Client: My target is a phage tail terminator-like protein from Gammaproteobacteria, and my binder is a nanobody.

Target: NRLTQHMFDFDQAQSDIDVRYTNTNHKINTDRPWLKFTINMGQQQVSSIASNPLIRQDGMIDIQIFVGTNTDTLEGYTIADLLIDHFVYAGVEDVVINPPTITSTPRENYYQINVKFPFTYL

Starting design: QVQLQESGGGLVQAGGSLRLSCAVSGISVNDASMYWYRQAPGKQRELVAIIGRALGTAYADSAKGRFTISRDNTKNTVYLQMDNLKPEDTAVYYCNALASGKSYWGQGTQVTVSS

Co-folded model of the target and the binder:
Amino acid sequence: NRLTQHMFDFDQAQSDIDVRYTNTNHKINTDRPWLKFTINMGQQQVSSIASNPLIRQDGMIDIQIFVGTNTDTLEGYTIADLLIDHFVYAGVEDVVINPPTITSTPRENYYQINVKFPFTYL
Amino acid sequence: QVQLQESGGGLVQAGGSLRLSCAVSGISVNDASMYWYRQAPGKQRELVAIIGRALGTAYADSAKGRFTISRDNTKNTVYLQMDNLKPEDTAVYYCNALASGKSYWGQGTQVTVSS
């Protein structure tokens, strides 16, 4: 999966940011931020006679940034900027990744920034 | 070649104001996420303000309500308007740009706030 590999590359380049690739009950670490990476594929109508080798596949990269409530929220926005640079501007071979929608939500024990990149496999 | 040049620092009395400028060449300020950092003697460099791609502007708690980051596309310049300055704002202020996977820094400009 090119998108997952691209996220691994981000994780390696950003050694002070912890990335989780599955839904977990991750404890909030007030000393550093962490990310949850999820790929949501769009619904596809698959034709039983059209085995198209160039099937276009749409989806959403959903990255949640978690910052402890005692940490400066600017760190979350800095990480969002890094993700935009990594996914949209640096790009991924054979994938069109569009600029994301960004929302933020305070939670009981953390501050959450949601970064959602629409994409299309070519 | 990408270059960032800060200016506008100086000595100011507490309660005063300064406007820092970061003149950028080699890239457009519209194609970068732009940041102001500061570093007081003996301390780690800290992020003060963002004007970036994720959200428009954001500020450290210590700067919120007193500092305003902005950009002027015509002059390819980013500004930090600093009002109601306090002695604890004394630091070297650095401009930083993130573009195309690379981070670029200016040389810094000294801000000194006397009591």

How does it sit?

Consultant: All structures and binding changes here are computed predictions, not observations. Numbering runs sequentially along each chain, with no antibody scheme.

The nanobody covers a largely helical surface from target Leu74 to Ala90. Binder Leu47 and Ile50 rest against target Leu74, and binder Leu55 against Tyr77. Target Asp81 hydrogen-bonds with binder Tyr35 and the CDR2 backbone. Target Asp85 forms a salt bridge with binder Arg53 and hydrogen-bonds with the CDR3 backbone.

Client: The first mutant is Y35F/A54K/S100E. Tyr35 in CDR1 and the Ala54 backbone in CDR2 bond to target Asp81, Ala54 touches Ala80, and the Ser100 backbone in CDR3 bonds to Asp85. What happens?

Consultant: Predicted affinity is lower, and the complex cannot be modelled reliably. Losing the tyrosine hydroxyl, crowding position 54 or placing an acid near Asp85 could each contribute. The starting sequence remains the working design.

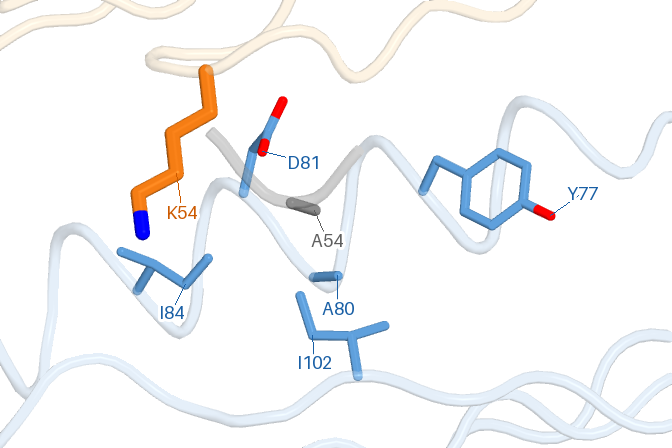
A54K laid onto the earlier pose near target Tyr77, Ala80, Asp81 and Ile84, with the old side chain gray, the new one orange and target residues blue. Throughout, dashed lines are the polar contacts of just the one model drawn; the text counts only contacts that most of the models share.

Client: What about G52M? That CDR2 glycine only grazes target Asp81.

Consultant: Predicted affinity is about the same. The mutant's placement is uncertain, so its contacts offer no explanation, and the change is not kept.

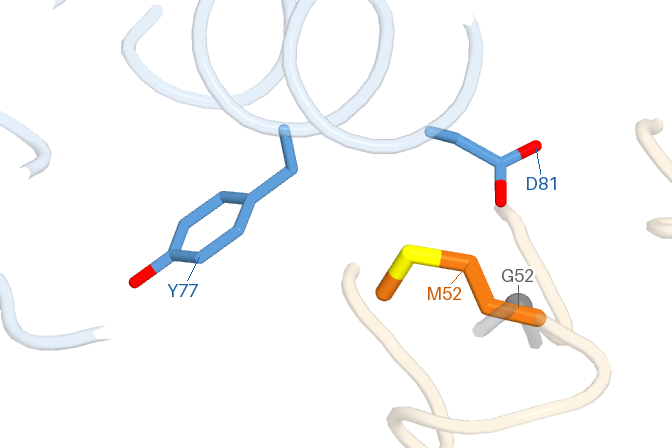
G52M beside target Tyr77 and Asp81.

Client: And S33Y, where the CDR1 serine lies against target Asp81?

Consultant: This mutant is expected to be a weaker binder, so Ser33 stays. No dependable pose emerges, but an aromatic ring may be too bulky for the space beside Asp81.

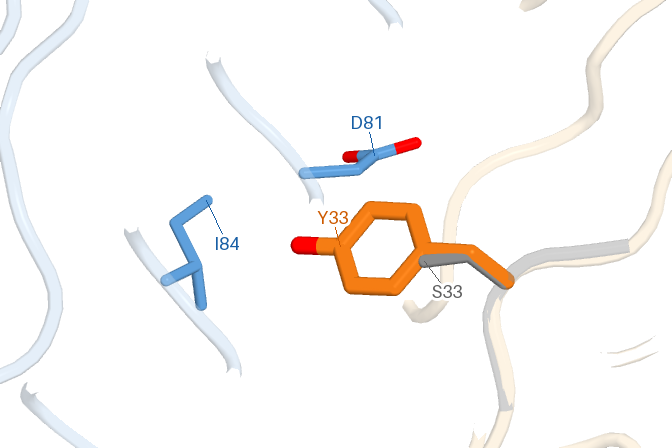
S33Y laid onto the earlier pose near target Asp81 and Ile84.

Client: Y35T/R53G/S100G changes Tyr35 and Ser100 again. It also replaces CDR2's Arg53, which pairs with target Asp85, touches Ile84 and Tyr89, and bonds to Asp81 through its backbone.

Consultant: Predicted affinity is lower, with no trustworthy pose, and the mutant is dropped. It removes side chains serving both aspartates, a plausible cost, though no single change can be blamed.

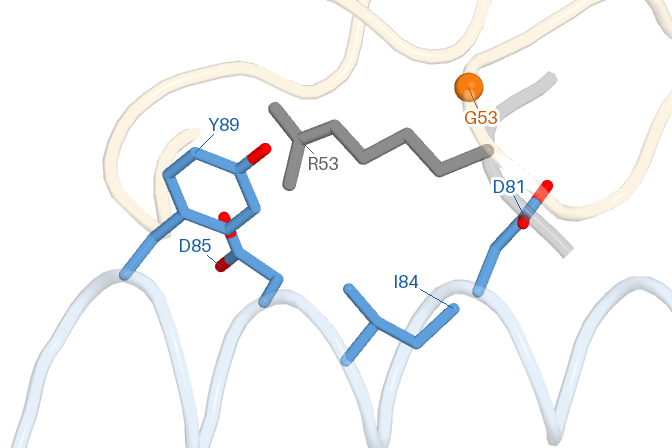
R53G laid onto the earlier pose near target Asp81, Ile84, Asp85 and Tyr89.

Client: What does S100R do, given the serine's backbone bond to target Asp85?

Consultant: It leaves predicted affinity essentially unchanged. Arg100 keeps that bond, which needs no particular side chain, and forms no salt bridge. The working design retains serine.

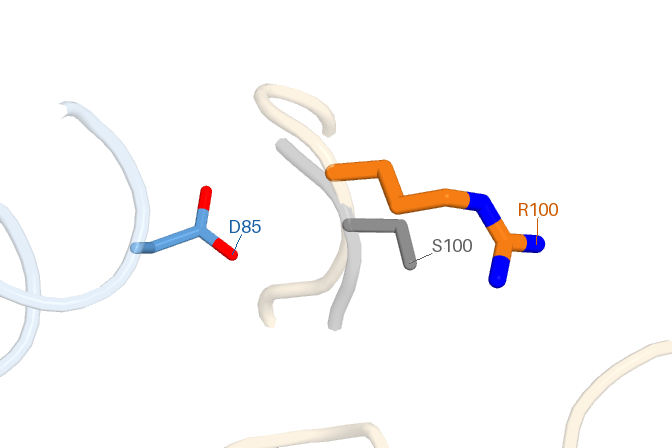
S100R beside target Asp85.

Client: Its CDR3 neighbor, Gly101, also bonds to target Asp85 through the backbone. How does G101D fare?

Consultant: It is expected to be a stronger binder and becomes the working design. Asp101 keeps the backbone bond, hydrogen-bonds to target His86, and nestles against His86 and Ala90. Binder Leu55 gains contact with target Ala80, Asp81 and Ile84, while Ser33 leaves Asp81. The histidine bond probably helps outweigh the repulsion from nearby Asp85.

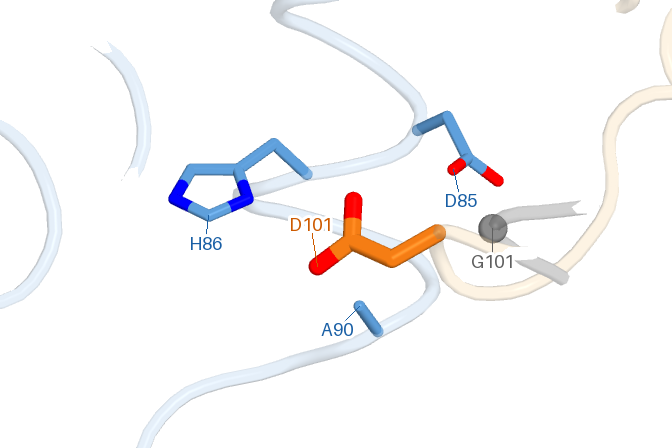
G101D with target Asp85, His86 and Ala90.

Client: And S100R on this background? Ser100 now touches target Ala90 as well as bonding to Asp85.

Consultant: This time predicted affinity is higher, and the change is kept. Arg100 holds the backbone bond but gives up Ala90. In CDR2, Arg53 and Ala54 regain their starting contacts while Leu55 loses its recent ones. The contacts do not clearly explain the gain; perhaps the arginine offsets the negative charge of binder Asp101 beside target Asp85.

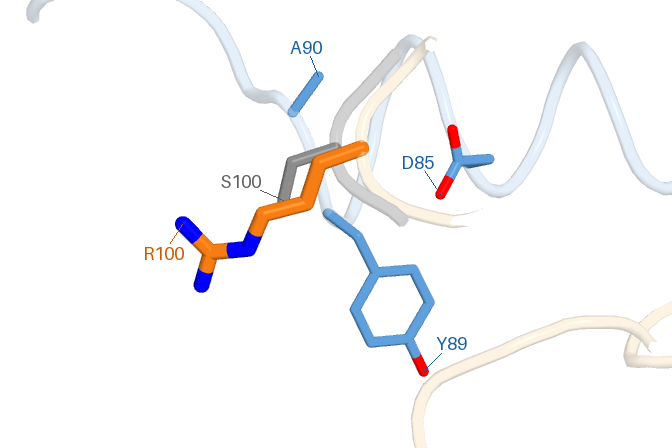
S100R with target Asp85, Tyr89 and Ala90.

Client: Next is A58L in CDR2, where the alanine hardly reaches target Leu74.

Consultant: Predicted affinity holds roughly level, so it is not adopted. Leu58 meets target Leu74 and Tyr77, suitable hydrophobic partners. However, CDR2 trades other contacts, losing Arg53's backbone bond to Asp81 among them, which may cancel the benefit.

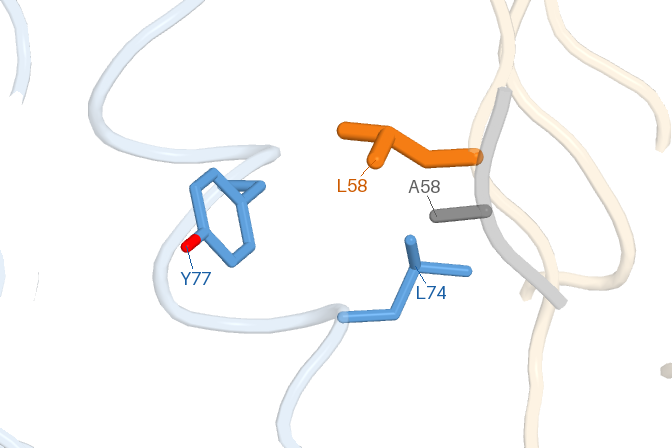
A58L with target Leu74 and Tyr77.

Client: Consider A54V/R100N/D101G. Ala54 contacts target Ala80 and Asp81, both CDR3 residues bond to Asp85, and Asp101 also holds His86.

Consultant: This is expected to be a much weaker binder, and is discarded. Its pose is unreliable. Removing both earlier CDR3 gains is a likely cause, though the valine's share is unknown.

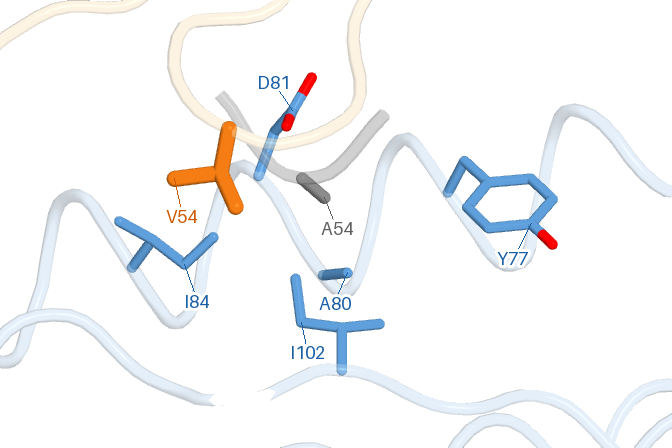
A54V laid onto the earlier pose near target Tyr77, Ala80, Asp81 and Ile84.

Client: What about R100G alone, at that backbone bond to target Asp85?

Consultant: Predicted affinity is far lower, with no credible pose, so Arg100 stays. Glycine can make backbone bonds too, which suggests the loss comes from the missing charge and bulk, or from a floppier loop.

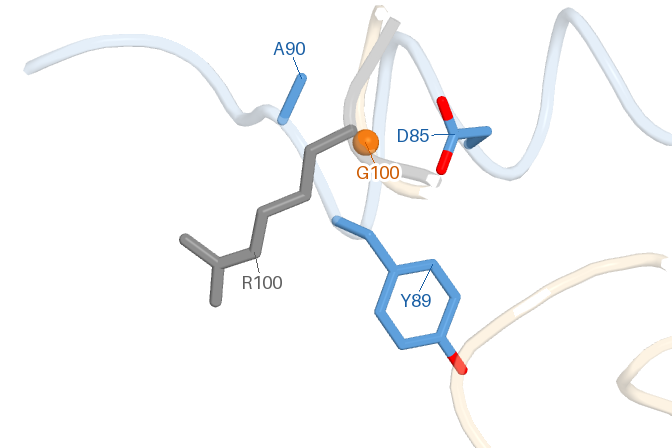
R100G laid onto the earlier pose near target Asp85, Tyr89 and Ala90.

Client: How about S28L/A58L/A99R? Ser28 in CDR1 has no lasting target contact, Ala58 skims target Leu74, and Ala99 in CDR3 skims Asp85.

Consultant: The mutant is expected to be a stronger binder, and all three changes enter the working design. Leu28 makes no consistent contact, Leu58 lies against Leu74 and Tyr77, and Arg99 only brushes Asp85. Binder Ala54 and Leu55 settle against target Ile84 as Arg53 releases it. Since A58L alone made little difference, the other changes or the combination probably matter.

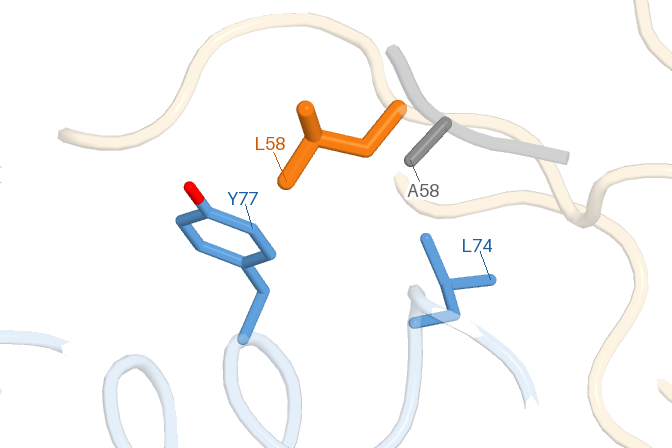
A58L with target Leu74 and Tyr77.

Client: Does G52M act differently here? Gly52 still has just a glancing contact with target Asp81.

Consultant: Again, predicted affinity hardly moves. Met52 presses against Asp81, but binder Leu55 loses that contact and Arg53 loses its salt bridge to Asp85. It looks like an even trade, and glycine stays.

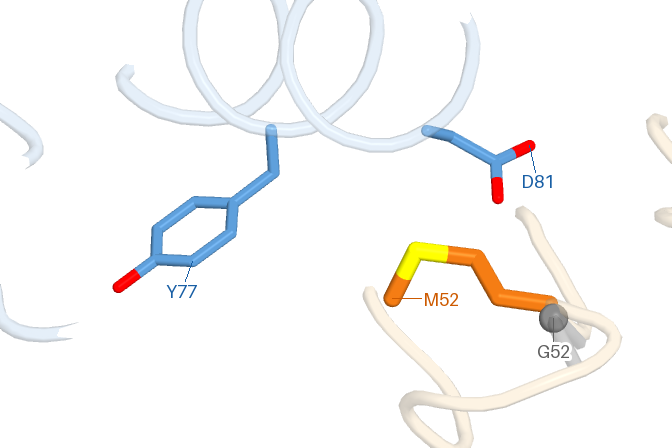
G52M with target Tyr77 and Asp81.

Client: And D101G by itself? Asp101 bonds to target His86 and Asp85, while sitting close to the latter's negative charge.

Consultant: Predicted affinity is much lower, so Asp101 remains. Glycine keeps the backbone bond but loses His86, and binder Arg100 loses contacts it has by now with target Tyr89 and Ala90. New contacts from Tyr35 to target Thr78 and Ile50 to Tyr77 do not compensate. The aspartate seems to anchor this end of CDR3.

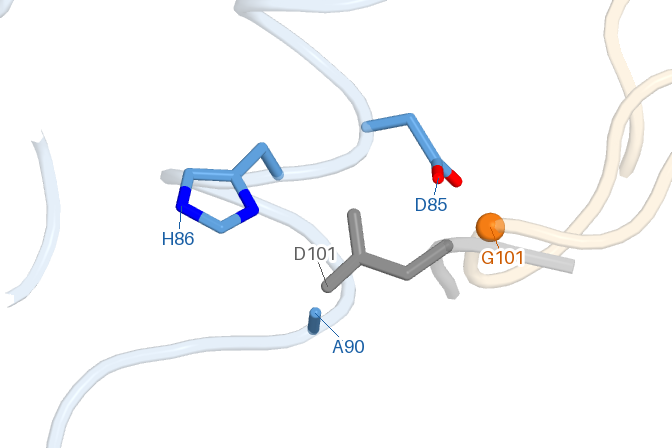
D101G with target Asp85, His86 and Ala90.

Client: What does R99A do, with Arg99 only brushing target Asp85?

Consultant: That mutant is expected to be a far weaker binder and has no reliable pose. Arg99 stays, and this isolates it as important in the working design. Its slim contact does not explain why; longer-range attraction to the acidic surface or an effect on loop shape might.

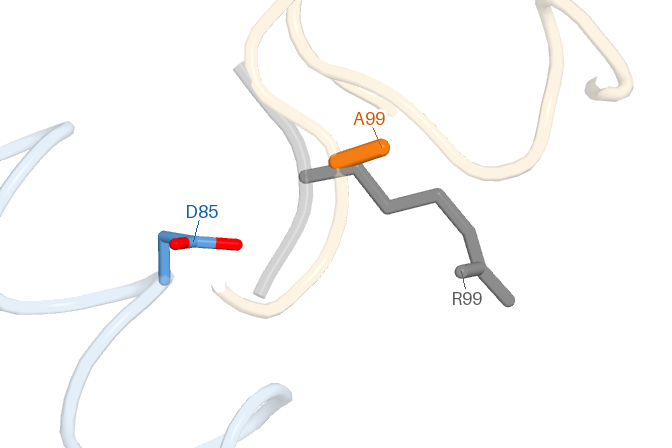
R99A laid onto the earlier pose near target Asp85.

Client: Then there is S103R, at a CDR3 serine with no persistent target contact.

Consultant: Predicted affinity is higher, making this the working design. Arg103 lightly touches target Thr78 and Leu82, and binder Leu98 gains contact with Asp81. These are small additions, so extra positive charge near an acidic surface may also help.

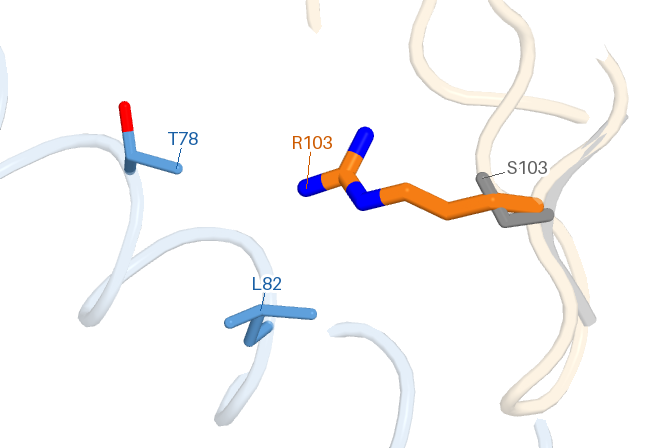
S103R with target Thr78 and Leu82.

Client: What about Y35I? Tyr35 both hydrogen-bonds to target Asp81 and leans against it.

Consultant: Predicted affinity is far lower, and the change is rejected. Ile35 touches target Thr78 instead, and the nanobody shifts. Binder Tyr37 bonds to target Glu75 and the Leu47 backbone to Asp72, while Leu58 leaves Leu74 and Leu98 leaves Asp81. Isoleucine lacks tyrosine's reach and hydroxyl, which probably hold the pose. That fits the earlier mutants carrying phenylalanine or threonine here, although those had other changes.

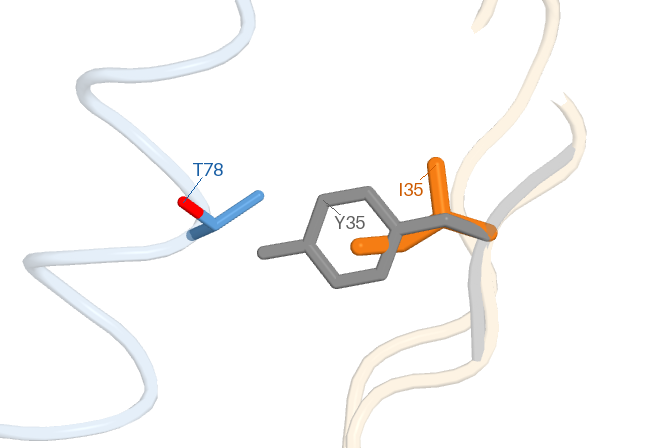
Y35I near target Thr78, with the old binder laid onto the new pose.

Client: Which design comes out best overall?

Consultant: The one carrying S28L/A58L/A99R/S100R/G101D/S103R. It is expected to be a much stronger binder than the start, and its interface is modelled with confidence.

Final design: QVQLQESGGGLVQAGGSLRLSCAVSGILVNDASMYWYRQAPGKQRELVAIIGRALGTLYADSAKGRFTISRDNTKNTVYLQMDNLKPEDTAVYYCNALRRDKRYWGQGTQVTVSS

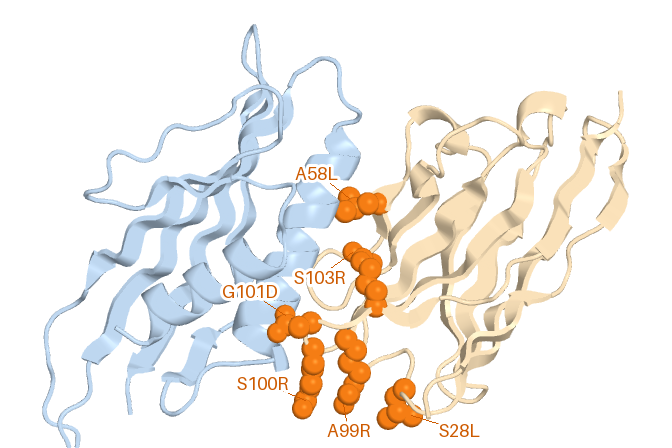
The whole final complex, with the target pale blue, the binder pale orange and side chains that differ from the start as orange spheres.

Client: So what does this target want from a binder?

Consultant: The predictions favor hydrogen-bond donors around its two central aspartates. Target Asp81 takes binder Tyr35 and the small Ser33, while Asp85 takes Arg53 and the backbone at 100 and 101.

In CDR3, they favor aspartate at 101 to engage target His86, with arginines at 99, 100 and 103. Context matters, since Arg100 helps only once Asp101 is present.

Hydrophobic binder residues cover the rest: Leu47, Ile50 and Leu58 at target Leu74, Leu55 across Tyr77, Ile84 and Ile102, and Leu98 at Leu82. Neither Leu58 nor Leu28 shows a benefit of its own.

The predictions argue against replacing Tyr35 with a shorter side chain, putting a bulky ring at 33, trimming Arg99 to alanine, or using glycine at 100 or 101.